# Mutating a minibinder against a DUF1064 domain-containing protein

The target is a DUF1064 domain-containing protein from a marine sediment metagenome, or possibly one domain of it.

Target sequence: MNGKKKYRNTPTYYNGLRFDSKAEGARAQELDMQKHVGAILFWLPQVTFRLGCAENKYRVDFLVVTKEGVRAEDVKGMETAKFKRDKKLWKAYGPCDLWIVRRQAKGWKMDIVEPSNTGQA

Starting binder: QPYKDLSPKQKKAADAEDARDKASSKINLKRMTAFAKHEPKLMKNPKMSSQVRRIRANFRSVIQ

Folding the sequences together gives this model.
């Protein structure tokens, strides 16, 4: 198996929270650093959204609050059919932008899913 | 259709779904409580008030 642990979900702990992968734990540390320096106000882990009807629930890894607005973050592991469906639902019904965050050799890459209609109340 | 009229297979599926909803509700209640501590300050910013209301509504819809 080339790459060894690239797609393994190894539980990781940070600040008393259990994360499903090392990349998720590393992102939490990055968000704490951003909070410490005032770049974000705060963040919340593992927030579930109802996307449209009651059966369509999606748990994001982080909900991040800044002075400019709110965003959700999902640290991408594997592209699955379920994830592709959830992205479409987020685009239709999401309450804020969703950042698909990928760990890079240095830093992070973000692809942003912008909901089609942010005015839904 | 009332629960009492469901087949045994349908009852098992309904019970499993209810258990998953309960677990999500407990986690999101903790998140709503943490978020609520910040809401008054966030609501003072008019650009954020719509997003804050939508996030609050989401917490209520998941924990119900």
């Amino acid at each position: 198996m080339n790459g060894k642990k690239k797609y393994r979900n190894t539980p990781t702990y940070y600040n008393g929270l259990r994360f499903d992968s090392k990349a998720e734990g590393a992102r939490a540390q990055e968000l704490d650093m951003q909070k410490h320096v005032g770049a974000i106000l705060f963040w919340l882990p593992q927030v579930t959204f109802r996307l449209g009807c009651a059966e369509n629930k999606y748990r994001v890894d982080f909900l991040v609050v800044t002075k400019e607005g709110v965003r959700a973050e999902d640290v991408k592991g594997m592209e699955t059919a379920k994830f592709k469906r959830d992205k479409k639902l987020w685009k239709a019904y999401g309450p804020c932008d969703l950042w698909i965050v990928r760990r890079q050799a240095k830093g992070w890459k973000m692809d942003i899913v912008e909901p089609s209609n942010t005015g839904q109340a | 259709q009332p629960y009492k009229d469901l087949s045994p297979k349908q009852k098992k599926a309904a019970d499993a779904e209810d258990a998953r909803d309960k677990a999500s509700s407990k986690i999101n209640l903790k998140r709503m409580t943490a978020f609520a501590k910040h809401e008054p300050k966030l609501m003072k910013n008019p650009k954020m008030s719509s997003q804050v209301r939508r996030i609050r509504a989401n917490f209520r819809s998941v924990i119900q």

All structures and binding outcomes here are computed predictions, and none has been measured.

## Design 1: Asp21→Ser

Asp21→Ser ranks better than the starting binder and becomes the incumbent. This helix 1 position gives up a salt bridge with target Lys57, and the serine finds no lasting partner. Elsewhere, binder Ala34 and Phe35 gain contacts with target Phe42 and Val65, while binder Asn28 leaves target Thr48. The benefit may come from the helix settling differently.

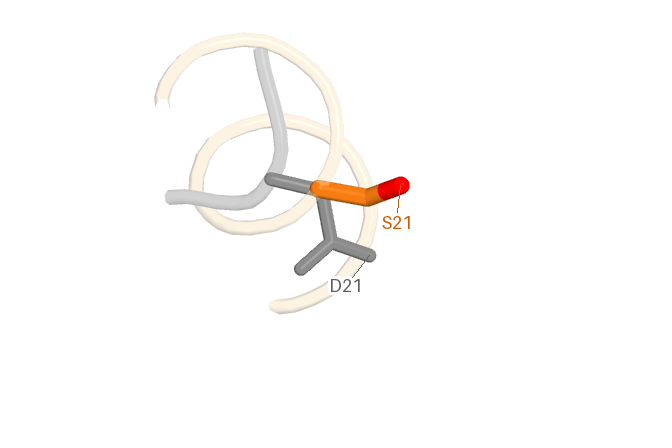
Asp21→Ser with the old binder overlaid on the new pose, old side chain gray and new orange; target residues, blue in close-ups, are too distant to appear. Each close-up shows one of several predicted models, with close polar atoms joined by dashes; the text counts only contacts that most of the models share.

## Design 2: His38→Asn/Ser49→Ala/Ser61→Asp

With His38→Asn/Ser49→Ala/Ser61→Asp, predicted affinity is about unchanged, so the incumbent stays. Asn38 keeps the histidine's contact with target Phe42 but loses Leu41. On helix 3, binder position 49 remains unengaged, and Asp61 forms a salt bridge with target Arg50. The effects could be small or could cancel.

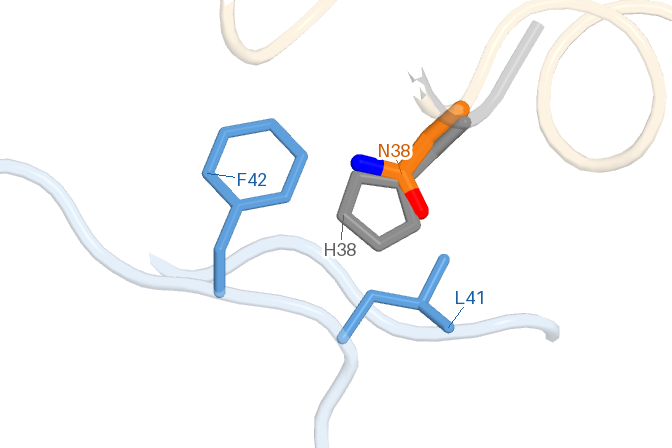
His38→Asn beside target Leu41 and Phe42.

## Design 3: Ser61→Asp

Ser61→Asp alone ranks level with the incumbent and is not kept. The serine only grazes target Arg50, whereas aspartate pairs with its charge. The cost of stripping water from both charges may offset that attraction.

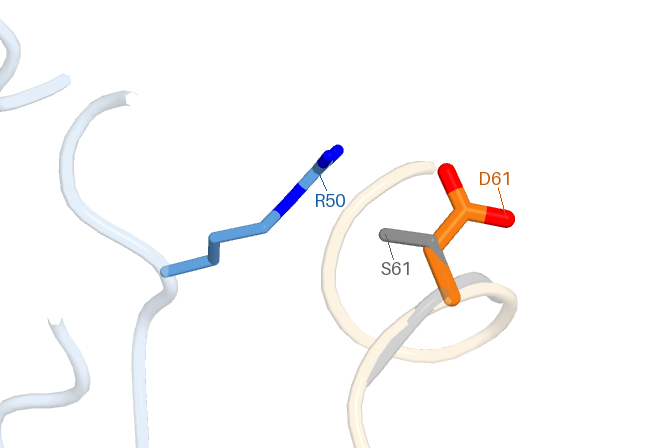
Ser61→Asp next to target Arg50.

## Design 4: His38→Asn/Arg54→Met/Ser61→Phe

His38→Asn/Arg54→Met/Ser61→Phe ranks far worse. The binder cannot be placed reliably, so its new contacts are unknown. In the incumbent, Arg54 on helix 3 hydrogen-bonds to the backbone of target Tyr93 and Gly94 and rests against Pro95. A methionine side chain cannot donate those bonds, but the bulky Phe61 or the combination could also be responsible.

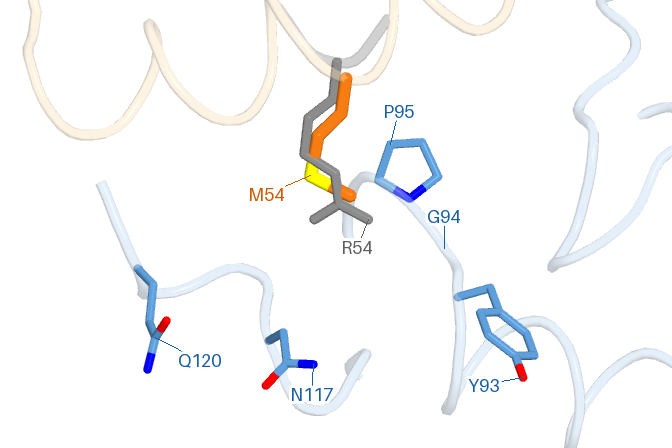
Arg54→Met with target Tyr93, Gly94, Pro95, Asn117 and Gln120.

## Design 5: His38→Tyr/Gln51→Phe/Arg54→His

Predicted affinity is far lower for His38→Tyr/Gln51→Phe/Arg54→His, again without a trustworthy binding geometry. The incumbent's Gln51 hydrogen-bonds to the backbone of target Val70, which a phenylalanine side chain cannot do, and histidine lacks the reach of Arg54. Losing these helix 3 anchors is a plausible cause, though no mutation is isolated.

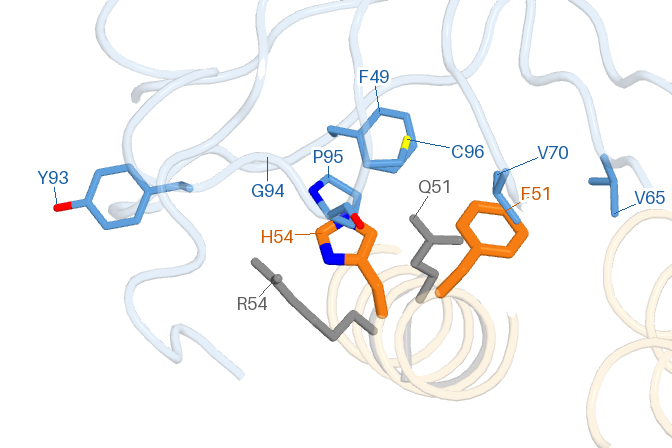
Arg54→His/Gln51→Phe overlaid on the earlier pose, near target residues including Val70, Tyr93 and Pro95.

## Design 6: Ser50→Arg

The Ser50→Arg design is predicted to bind more tightly and takes over as incumbent, retaining Ser21. The serine on helix 3 has no persistent partner, while the longer arginine brushes Gly119 and Gln120 near the target's C-terminus. Extra reach may help, although such light contact is a thin explanation.

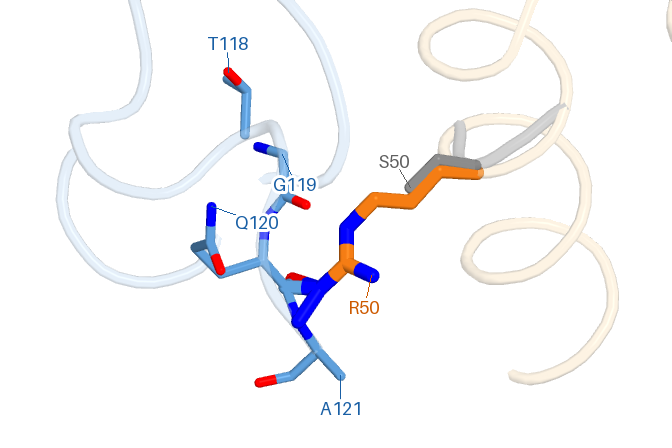
Ser50→Arg alongside target Thr118, Gly119, Gln120 and Ala121.

## Design 7: His38→Glu/Arg50→Leu/Ser61→Met

His38→Glu/Arg50→Leu/Ser61→Met ranks far below the incumbent. Binder Glu38 keeps target Phe42 but loses Leu41, binder Leu50 misses the target's tail, and Met61 lies against target Arg50 and Cys53. The whole binder shifts, and its Arg31 loses target Leu44 and Gln46. An acid beside a hydrophobic patch and the loss of the binder's arginine are both suspects.

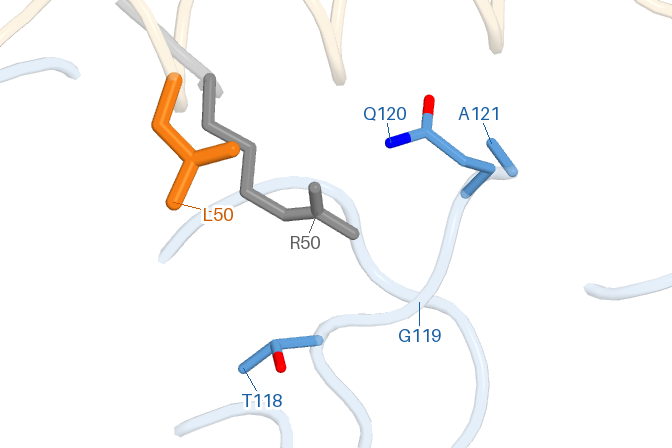
Binder Arg50→Leu with target Thr118 through Ala121.

## Design 8: Ala34→Gln/Phe35→Tyr/Val62→Glu

Much weaker binding is predicted for Ala34→Gln/Phe35→Tyr/Val62→Glu. On helix 1, position 34 trades target Phe42 for Leu44, and position 35 trades target Val65 for Leu44 and Leu63. On helix 3, Glu62 leaves target Arg50 for a salt bridge with Lys57. All three mutations add polar groups where nonpolar side chains meet the target, which may cost more than the salt bridge returns.

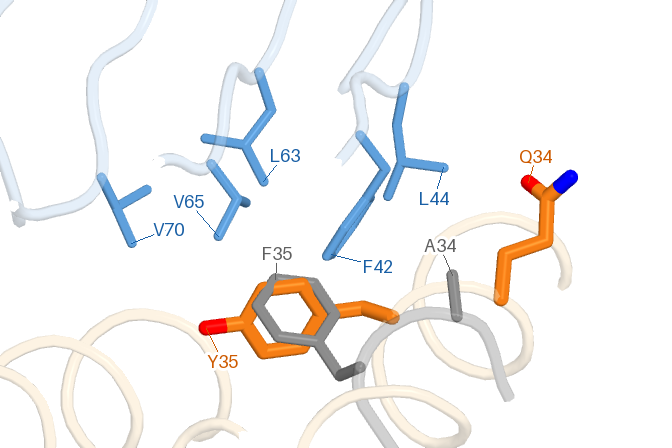
Phe35→Tyr/Ala34→Gln against target Phe42, Leu44, Leu63, Val65 and Val70.

## Design 9: Arg31→Phe/Gln51→Arg/Ile55→Leu

Arg31→Phe/Gln51→Arg/Ile55→Leu ranks far worse, and the modelled complex is too uncertain to read. In the incumbent, Arg31 bonds to the backbone of target Pro45 and Gln46, and Gln51 to that of target Val70. Binder Ile55 nestles among target Phe49, Leu63, Val70 and Pro95. Even leucine's different branching could matter there, but the three effects cannot be separated.

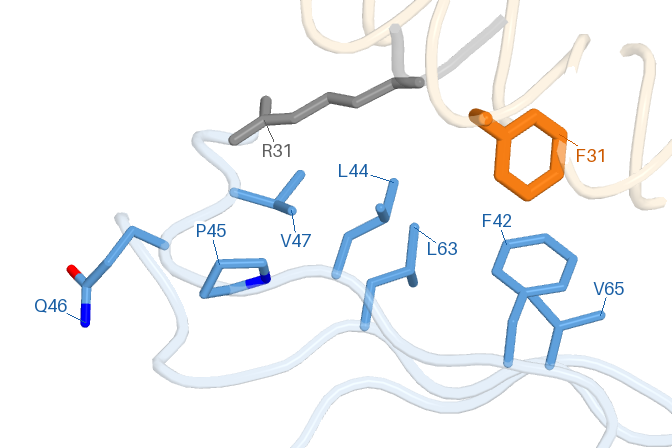
Arg31→Phe near target residues including Leu44, Pro45, Gln46 and Val47.

## Design 10: Lys41→Ala

Lys41→Ala makes little difference to predicted affinity and is not carried forward. Shortening this helix 2 side chain removes its contact with target Leu41, which therefore seems dispensable.

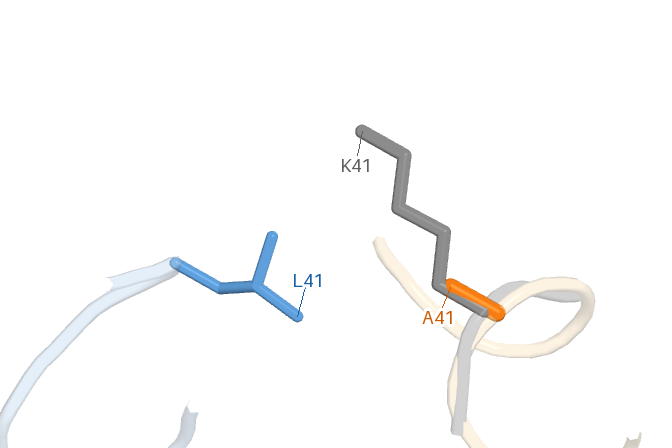
Binder Lys41→Ala beside target Leu41.

## Design 11: Asn28→Tyr

With Asn28→Tyr, the binder is predicted to bind far more weakly. Neither residue at this helix 1 position holds a steady target contact, so local contacts do not explain the drop. Binder Arg31 loses its bond to target Pro45, and binder Gln64 releases target Thr48, suggesting that the large ring disturbs the fit indirectly.

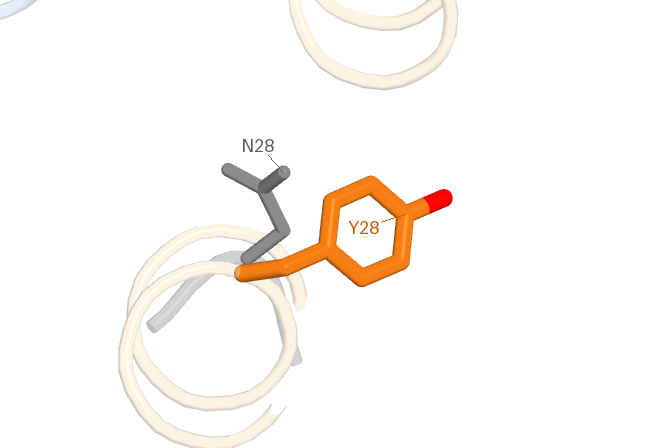
Asn28→Tyr, with no target residue near enough to show.

## Design 12: Arg54→Lys

Arg54→Lys ranks about the same, and the incumbent keeps its arginine. Lysine still lies against target Pro95 but drops the backbone hydrogen bond to Tyr93. That bond appears optional, and a long, positively charged side chain may be enough.

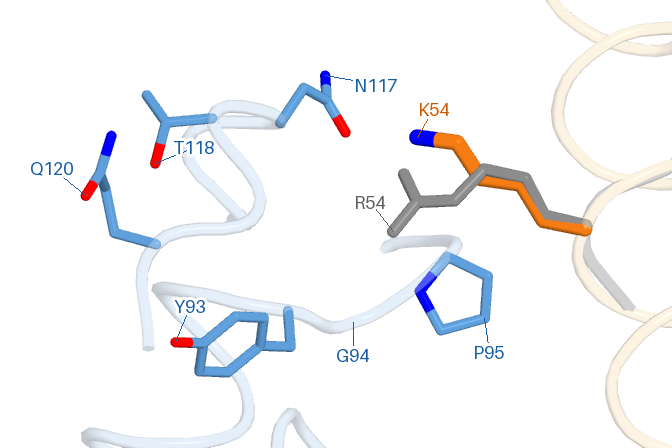
Arg54→Lys among target residues including Tyr93, Gly94 and Pro95.

## Design 13: Val62→Ala

Val62→Ala lowers predicted affinity. Valine, near the end of helix 3, sits against target Thr48 and Arg50, whereas alanine only skims the latter. Binder Gln64 also loses its hold on target Thr48. Despite some new contacts elsewhere, this spot seems to need nonpolar bulk.

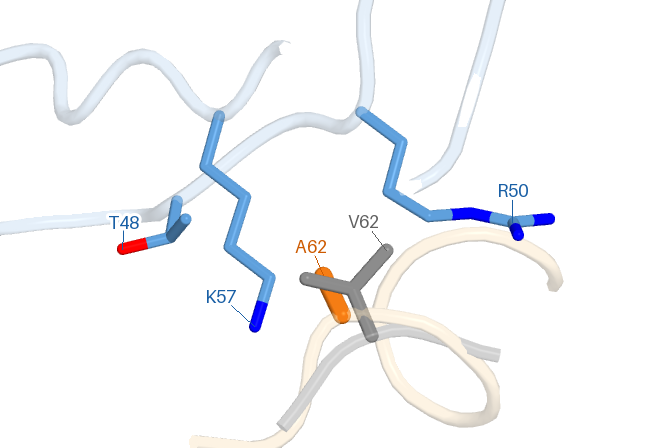
Val62→Ala facing target Thr48, Arg50 and Lys57.

## Design 14: Arg31→Ala/Arg50→Tyr/Gln64→Leu

Arg31→Ala/Arg50→Tyr/Gln64→Leu ranks worse than the incumbent. Ala31 retains target Leu44 but loses Val47 and the backbone bonds, and Leu64 at the binder's end lets go of target Thr48. Binder Tyr50 lies more fully along target Thr118, Gly119 and Gln120 than arginine does. Any benefit there is apparently outweighed, though no single mutation can be blamed.

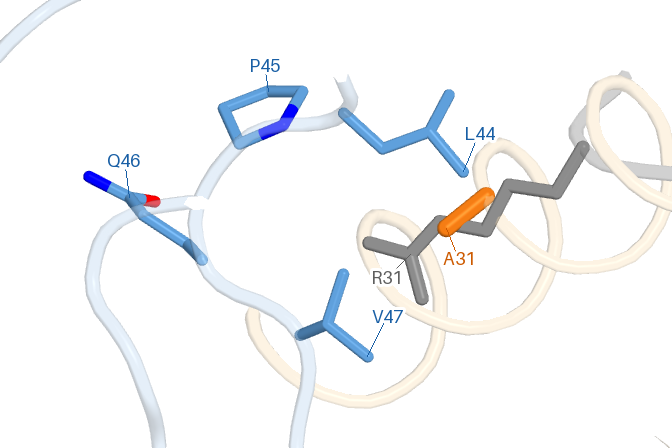
Arg31→Ala with target Leu44, Pro45, Gln46 and Val47.

## Design 15: Arg31→Lys/His38→Asn/Val62→Ile

Predicted affinity is far higher with Arg31→Lys/His38→Asn/Val62→Ile, and all three mutations enter the incumbent. Lys31 keeps only target Leu44, and Asn38 disengages from target Leu41 and Phe42. Ile62 meets target Thr48 and Arg50 as valine does, with an extra carbon.

Earlier in helix 1, binder Glu17 and Asp18 gain salt bridges with target Arg59 and Lys57 respectively, although binder Arg20 also approaches the like charge of Arg59. Better filling at position 62 would fit the alanine result, and the new charge pairs may contribute, but the gain belongs to the combination.

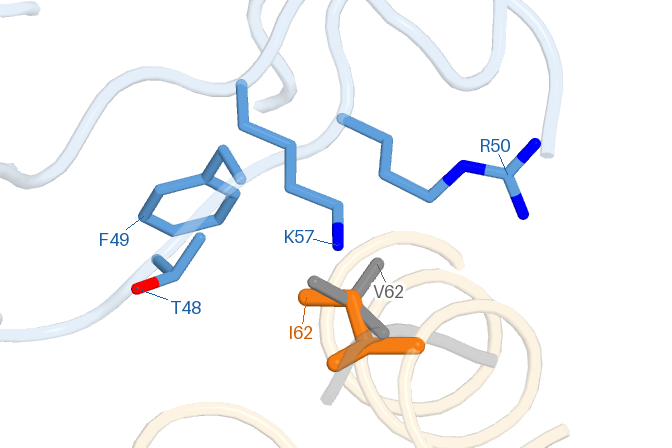
Val62→Ile against target Thr48, Phe49, Arg50 and Lys57.

## Design 16: Phe35→Leu

Phe35→Leu ranks on a par with the new incumbent and is not adopted. Leucine loses target Leu41 but still covers Phe42 and Val65, so hydrophobic character seems to matter more here than an aromatic ring.

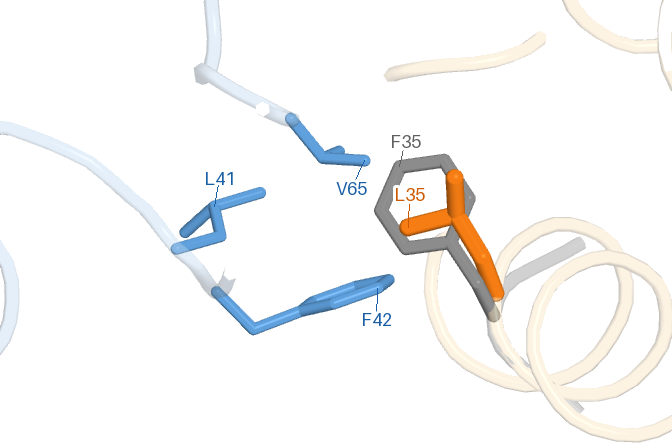
Phe35→Leu beside target Leu41, Phe42 and Val65.

## Design 17: Gln51→Asp

Gln51→Asp is predicted to bind about as tightly as the incumbent, which stays. Aspartate preserves both the contact with target Val70 and a hydrogen bond to its backbone, probably explaining the tolerance. Elsewhere, binder Ile55 gains target Phe49 and Cys96, while binder Glu17 loses its salt bridge.

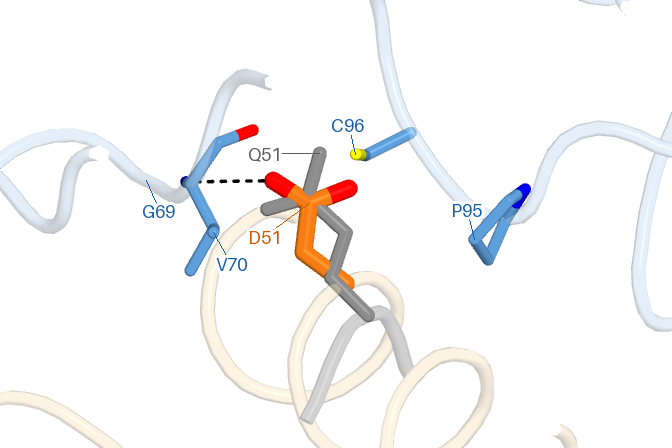
Gln51→Asp near target Gly69, Val70, Pro95 and Cys96.

## What this target wants from a binder

The best overall is design 15, which carries Asp21→Ser/Arg31→Lys/His38→Asn/Ser50→Arg/Val62→Ile and ranks far better than the start.

Final sequence: QPYKDLSPKQKKAADAEDARSKASSKINLKKMTAFAKNEPKLMKNPKMSRQVRRIRANFRSIIQ

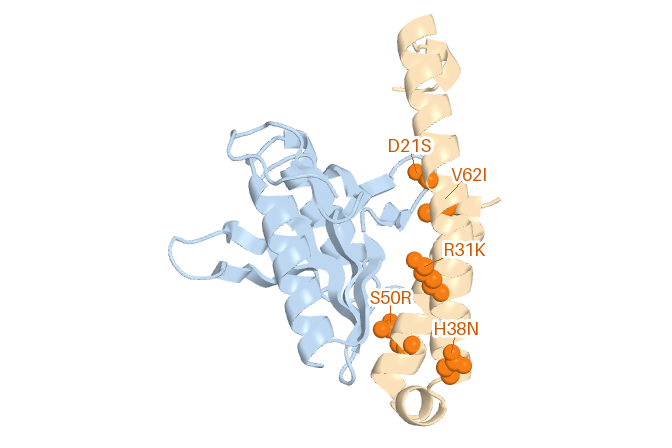
The final complex, with the target pale blue, the binder pale orange and side chains that differ from the start as orange spheres.

On binder helix 3, the predictions favor a branched hydrophobic residue at 62 against target Thr48 and Arg50. They accept glutamine or aspartate at 51 to bond with target Val70, and arginine or lysine at 54 beside target Pro95. Arginine is favored at binder position 50, although it has no firm contact in the final model. Binder Ile55 occupies a hydrophobic patch and Asn58 bonds to the target backbone, so both look worth keeping, though neither is tested alone.

On helix 1, the predictions favor phenylalanine or leucine at 35 over target Phe42 and Val65, and serine at 21, which ends up hydrogen-bonded to target Thr48. Binder Asn28, Lys31 and Met32 gather around target Leu44, while binder Glu17 and Asp18 meet the target's basic residues. Lys31 and Asn38 are favored as a set with Ile62.

The predictions argue against tyrosine at 28 and alanine at 62 and, less specifically, against replacing several anchors at once or making the nonpolar contacts polar. An added salt bridge does not by itself guarantee higher predicted affinity.